# Designing a nanobody against a DUF4265 protein

The target is a DUF4265 domain-containing protein from Actinomycetes.

Target sequence: MGVLYGYFAAADDDDAVRAVVREDGEPIATGYDGFDGNGVDPVISLLPAEVLLTGRAVEVVEADARRGHVVAMIDEGEVLCLSLTDSLRDALASTDRASLHGVARDWAASDVFDTPPDPDDIVGFLNQAADLADGAIEWGYRLYCWVCV

Starting nanobody, numbered sequentially along the chain: QLQLVESGGGLVQAGGSLRLSCTASGRAHAMGWFRQGPGKEREFVASIIGVGGYTYYADSVKGRFTISRDNAKNTLYLQMNSLKSEDTAVYYCAKMPPPSGGGFYVDPSDYNVWGKGTRVTVSS

Every structure and effect on binding here is a computational prediction, not a measurement.

## Candidate 1

How would you rate lysine in place of the binder's Gly50, together with serine in place of Tyr54?

Result: Harmful, by prediction. Gly50 only grazes target Asp33 and Gly34, while Tyr54 rests against target Ile28 and Ala29. The variant cannot be placed reliably, so either added bulk or the missing ring could be responsible. The starting nanobody remains the working design.

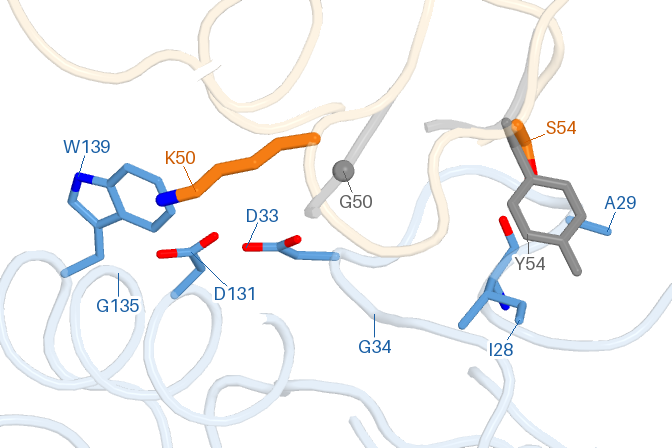
Lysine in place of Gly50 and serine in place of Tyr54, overlaid on the earlier pose, with old side chains gray, new ones orange and target residues, including Ile28, Ala29 and Asp33, blue. The close-ups each come from a single predicted structure, whose polar contacts are dashed; only those that persist from model to model count as bonds in the text.

## Candidate 2

What does tyrosine in place of Ser100 do to affinity?

Result: It reduces predicted affinity. Ser100 lightly touches target Asp15 and Tyr141. With tyrosine, no dependable binding mode emerges, and the contacts do not reveal why.

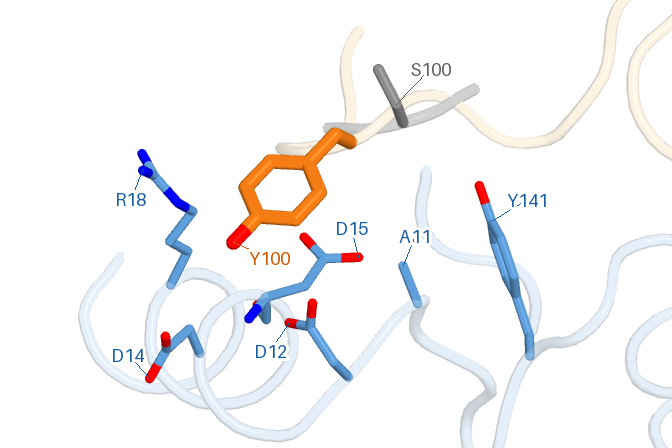
Tyrosine in place of Ser100, with target Asp15, Arg18 and Tyr141.

## Candidate 3

How do lysine in place of Gly50 and tyrosine in place of Ser100 affect recognition of the target?

Result: Predicted recognition suffers. Two small residues that skim the target become large ones, and the binder's placement is uncertain. Lysine does not rescue the tyrosine.

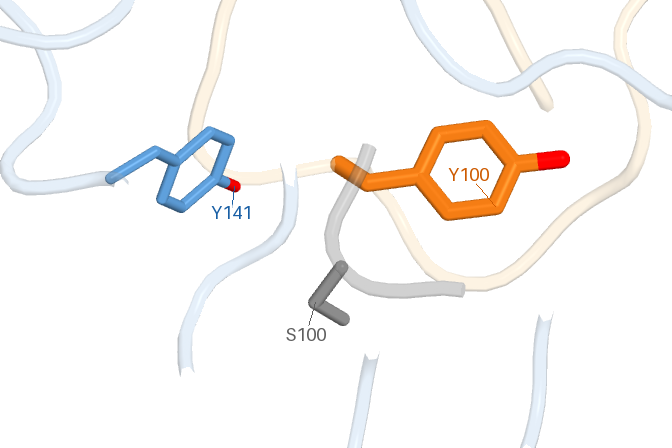
Tyrosine in place of Ser100, overlaid on the earlier pose, with target Tyr141.

## Candidate 4

Is the binder stickier with leucine in place of Ile49 and serine in place of Gly52?

Result: No, it is predicted to be less sticky. Ile49 lies against target Gly31, and Gly52 shares a backbone hydrogen bond with Gly34 in a target strand. Serine might restrict that backbone pairing, but without a reliable pose neither change can be singled out.

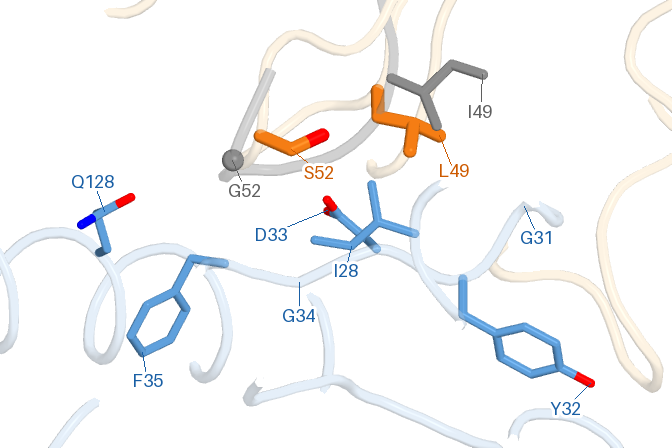
Leucine in place of Ile49 and serine in place of Gly52, with target Gly31 through Phe35.

## Candidate 5

Would the binder lose grip with leucine in place of Ile49 and tyrosine in place of Ser100?

Result: Yes, its modelled grip loosens. Leucine moves the branch point of the side chain that meets target Gly31, but its new contacts are uncertain. Tyr100 alone already hurts, so leucine need not be the cause.

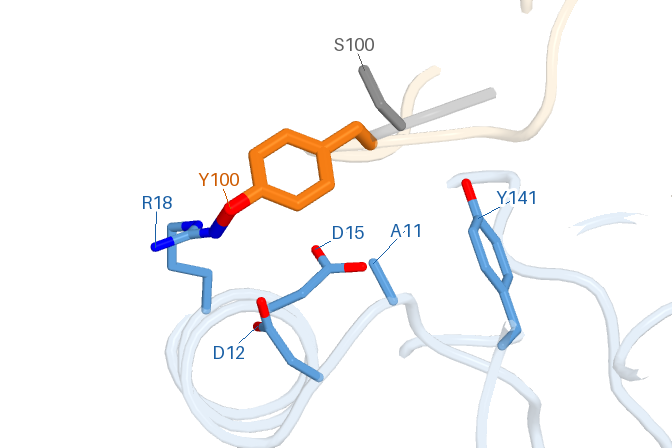
Tyrosine in place of Ser100, with target Ala11, Asp15 and Arg18.

## Candidate 6

Can we put lysine in place of Gly50 and serine in place of Gly52 without losing binding?

Result: No, binding is expected to drop. These glycines lie along target Asp33 and Gly34. Side chains may hinder that close approach, although the variant's geometry is unresolved.

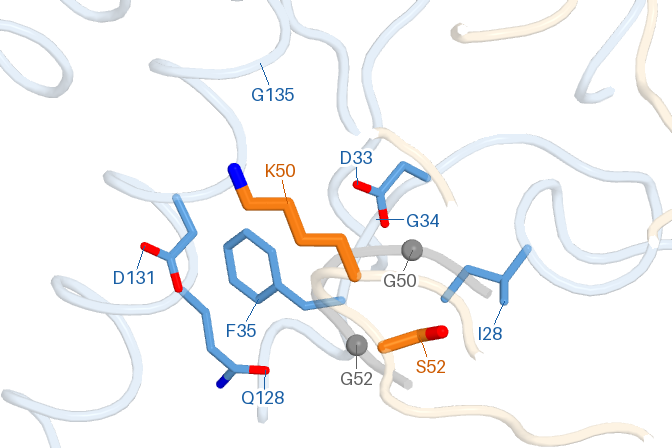
Lysine in place of Gly50 and serine in place of Gly52, with target Asp33, Gly34 and Asp131.

## Candidate 7

How would you rate serine in place of Tyr54 on its own?

Result: It is predicted to be harmful, and no trustworthy pose emerges. Serine keeps a hydroxyl but lacks the ring that covers target Ile28 and Ala29, suggesting that this broad packing surface matters.

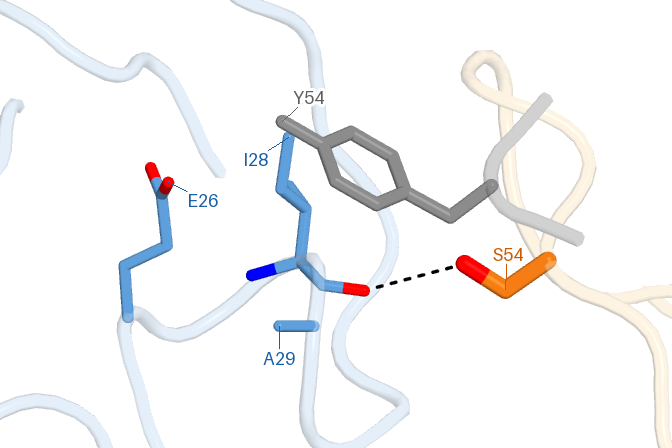
Serine in place of Tyr54, with target Glu26, Ile28 and Ala29.

## Candidate 8

What happens to affinity with leucine in place of Val51 and arginine in place of Tyr54?

Result: Computed affinity falls. Val51 nestles against target Phe35, Asp131 and Leu132, and its backbone hydrogen-bonds to target Asp33. Leucine may overfill that space, or charged arginine may replace the ring poorly. The modelled complex is too uncertain to tell.

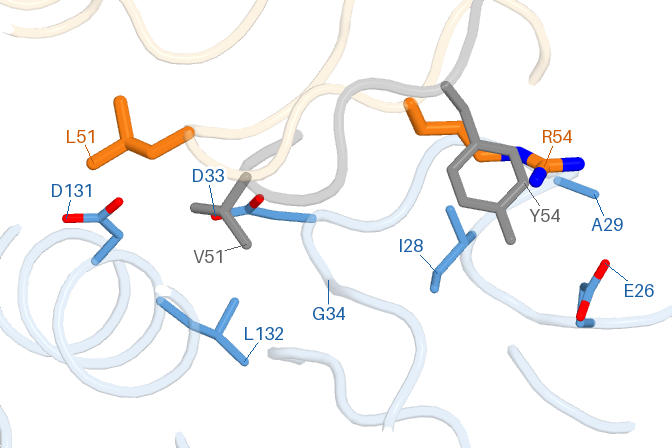
Leucine in place of Val51 and arginine in place of Tyr54, with target Ile28, Asp33 and Leu132.

## Candidate 9

How does recognition respond to tyrosine in place of Ser100 with isoleucine in place of Phe104?

Result: Predicted recognition improves, and this becomes the working design. Tyr100 lies against target Tyr32, Asp33 and Trp139. Where Phe104 leans on target Thr30, Ile104 merely brushes target Glu26.

New hydrogen bonds join binder His29, Val51 and Tyr105 to target Asp33, Gly34 and Gly31, respectively. His29 leaves target Gly31 and Tyr32, and binder Arg27 leaves target Trp139. Since tyrosine alone hurts, the smaller residue at 104 may let the loop accommodate it.

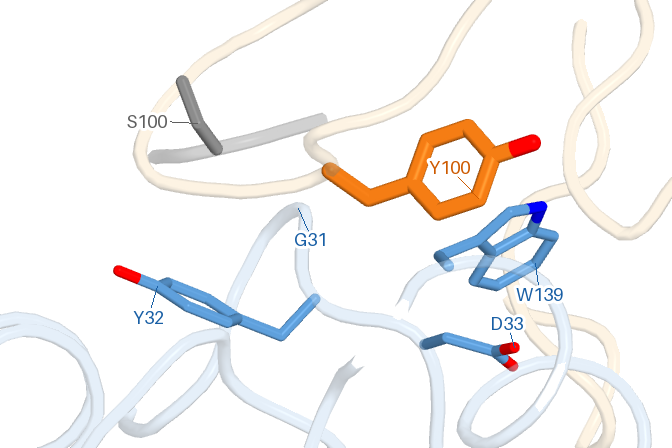
Tyrosine in place of Ser100, with the old binder overlaid on the new pose and target Tyr32, Asp33 and Trp139.

## Candidate 10

Do leucine in place of Ile49 and arginine in place of Gly103 make the binder stickier?

Result: Yes, far stickier by prediction, and both join the working design. Position 49 shifts its packing from target Gly31 to Tyr32 and Asp33, while position 103 only skims the target before and after.

Binder His29 leaves target Asp33 for the helix bearing Asp134 and Gly135, where it hydrogen-bonds to Glu138. Binder Val51 loses its backbone bond to target Gly34. Given leucine's earlier setbacks, the gain may reflect this wider rearrangement, and neither change earns sole credit.

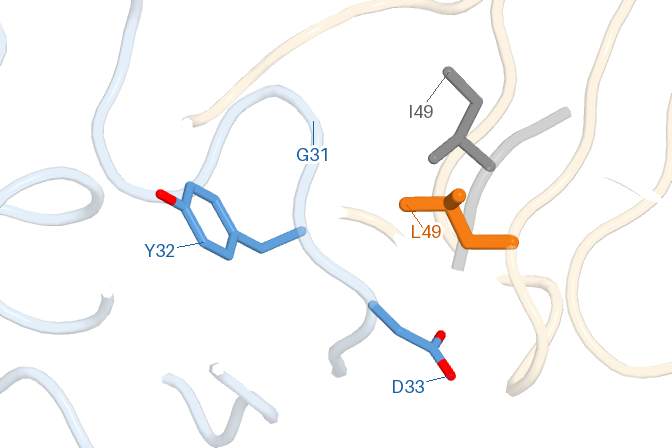
Leucine in place of Ile49, with target Gly31, Tyr32 and Asp33.

## Candidate 11

Would glycine in place of His29 and tryptophan in place of Gly50 cost the binder grip?

Result: Yes, its predicted grip loosens greatly. His29's contacts with target Asp134, Gly135, Glu138 and Trp139 vanish, and both new residues merely graze target Asp33. Binder Gly52 gains backbone hydrogen bonds, but bonds from position 50 to target Asp33 and from binder Asn71 to target Asp131 disappear. Weaker attachment to the helix plausibly contributes.

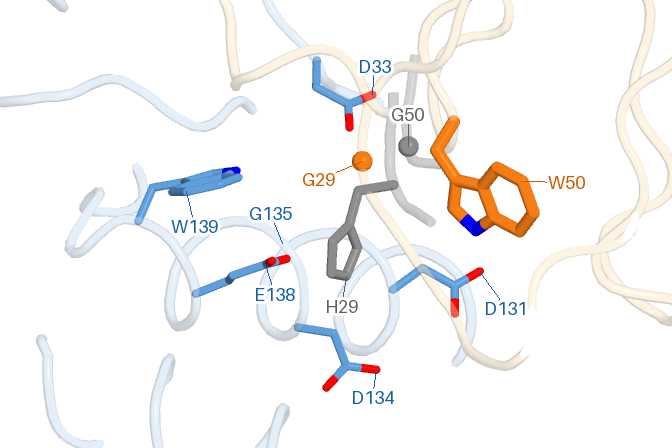
Glycine in place of His29 and tryptophan in place of Gly50, with target Asp33, Glu138 and Trp139.

## Candidate 12

Can binding withstand glutamate in place of Leu49 and aspartate in place of Gly102?

Result: No, predicted binding drops sharply. Leu49 covers target Tyr32 and Asp33, and Gly102's backbone hydrogen-bonds to that tyrosine. No reliable pose remains, but repulsion between the added carboxylates and this acidic target is plausible.

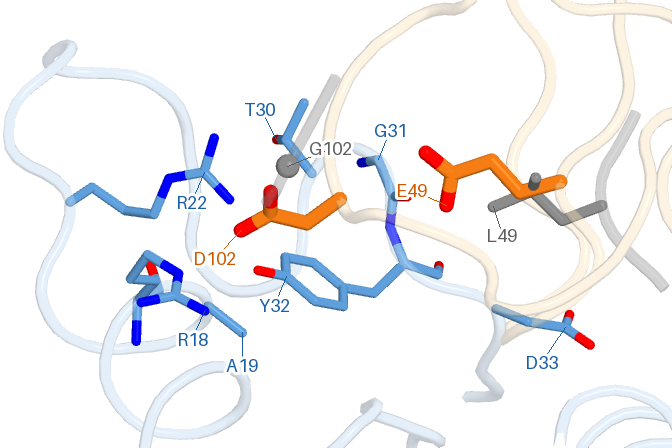
Glutamate in place of Leu49 and aspartate in place of Gly102, overlaid on the earlier pose, with target Arg22, Tyr32 and Asp33.

## Candidate 13

How would you rate asparagine in place of Tyr54 with tryptophan in place of Lys95?

Result: Very harmful, by prediction. In the working design, Tyr54 rests on target Gly34 and Lys95 forms a salt bridge with target Glu138. Losing the ring, the positive charge or both may explain why the variant finds no convincing placement.

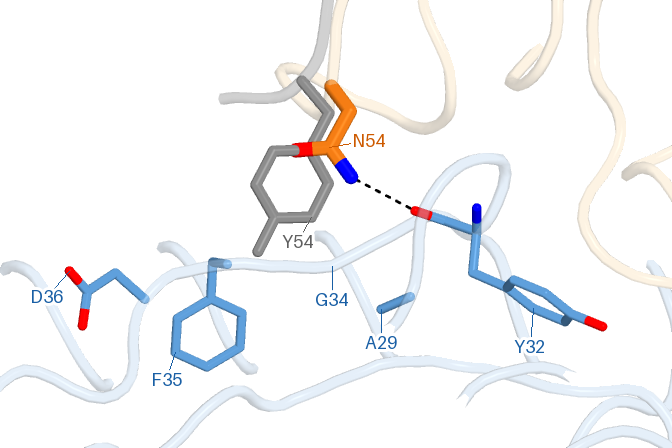
Asparagine in place of Tyr54, with target Gly34, Phe35 and Asp36.

## Candidate 14

What do arginine in place of His29 and phenylalanine in place of Pro99 do to affinity?

Result: They greatly reduce expected affinity. His29 and Pro99 both touch target Trp139, and Pro99's backbone hydrogen-bonds to target Tyr141. The new pose is uncertain, but larger residues may crowd this patch, and removing proline may slacken the loop.

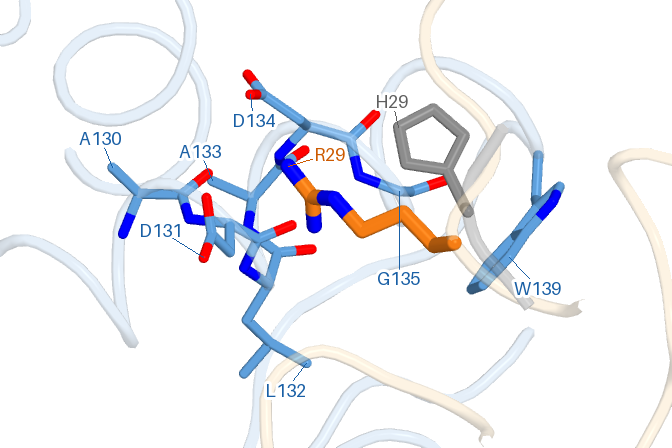
Arginine in place of His29, overlaid on the earlier pose, with target Asp134, Gly135 and Trp139.

## Candidate 15

How does leucine in place of Gly53 affect recognition?

Result: Modelled recognition improves, and Leu53 joins the working design. Gly53 has no lasting target contact, whereas leucine reaches Phe35 on the target strand. Burying a hydrophobic side chain against that ring probably supplies the gain.

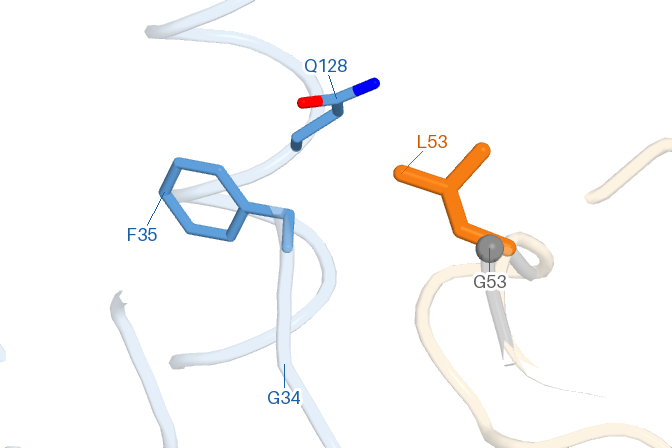
Leucine in place of Gly53, with target Gly34, Phe35 and Gln128.

## Candidate 16

Is this working design stickier with lysine in place of Gly50 and serine in place of Gly52?

Result: No, it is computed to be less sticky. Lys50 keeps the backbone bond to target Asp33 and reaches Asp131. Position 52, previously unengaged, hydrogen-bonds to target Asp33 and Gly34, and binder Val51 meets target Phe35. Yet binder His29, Leu53 and Tyr54 lose packing against target Glu138, Phe35 and Gly34, respectively, which apparently outweighs these gains.

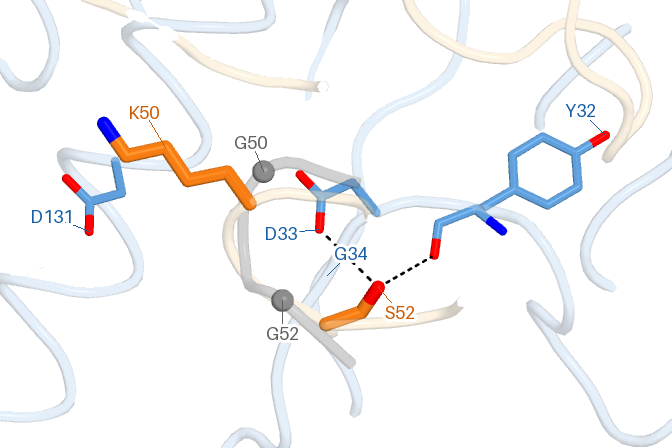
Lysine in place of Gly50 and serine in place of Gly52, with the old binder overlaid on the new pose and target Asp33, Gly34 and Asp131.

## Candidate 17

Would the binder lose grip with serine in place of Gly52 and alanine in place of Asp110?

Result: Yes, its predicted grip loosens markedly. Neither original residue steadily touches the target, and the variant's placement is doubtful, so contacts do not explain the loss.

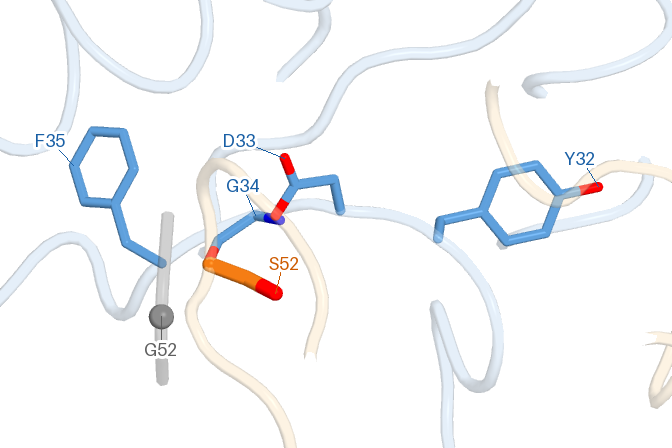
Serine in place of Gly52, overlaid on the earlier pose, with target Tyr32 through Phe35.

## Candidate 18

Can we use lysine in place of Gly50 and aspartate in place of Asn112 without losing binding?

Result: No, computed binding falls steeply. Lys50 keeps its backbone bond and adds a salt bridge to target Asp134. However, binder His29 loses packing against target Asp134 and Glu138, and binder Tyr56 loses its hydrogen bond to target Gly31. Lysine may displace the histidine, though position 112, without lasting contact before or after, could act indirectly.

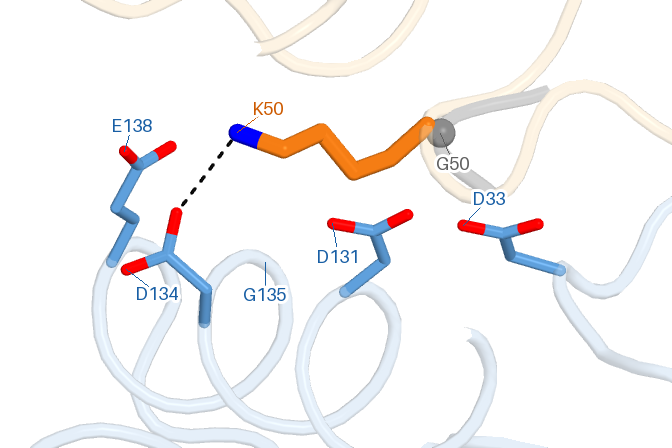
Lysine in place of Gly50, with target Asp33, Asp134 and Glu138.

## What does this target want from a binder?

The best design is candidate 15, predicted to bind far better than the start, with a confidently modelled interface. It carries Leu49, Leu53, Tyr100, Arg103 and Ile104.

Final sequence: QLQLVESGGGLVQAGGSLRLSCTASGRAHAMGWFRQGPGKEREFVASILGVGLYTYYADSVKGRFTISRDNAKNTLYLQMNSLKSEDTAVYYCAKMPPPYGGRIYVDPSDYNVWGKGTRVTVSS

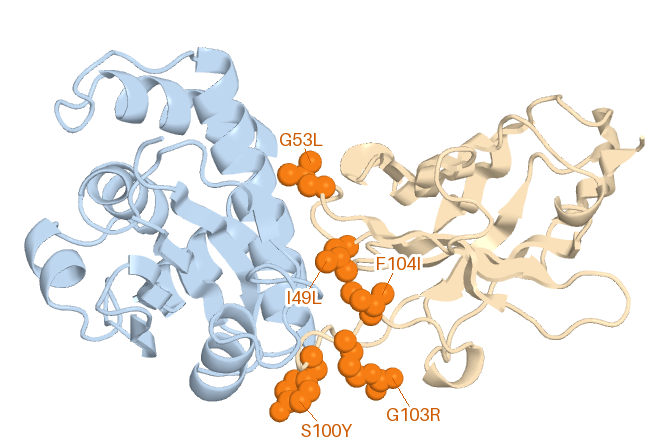
The final complex, with the target pale blue, the binder pale orange and side chains that differ from the start as orange spheres.

Along target Gly31 to Phe35, the predictions favor hydrophobic or aromatic side chains at binder Leu49, Val51, Leu53 and Tyr54, glycines at 50 and 52, and a hydrogen bond from Tyr56. On the acidic helix, they favor polar or positive partners: binder Asn71 for target Asp131, Arg27 for Asp134, and His29 and Lys95 for Glu138.

They also favor binder Pro98 and Pro99 against target Trp139, and backbone bonds from binder Gly101 and Gly102 to target Tyr32. Binder Tyr100 ends up against target Ala11 and Asp15, hydrogen-bonded to Arg18, but is favored only alongside binder Ile104.

The predictions discourage serine at binder position 54. Less certainly, because the evidence comes from paired changes, they discourage enlarging Gly50 or Gly52, replacing His29, adding acidic residues at the interface, and gaining polar contacts at the expense of existing packing.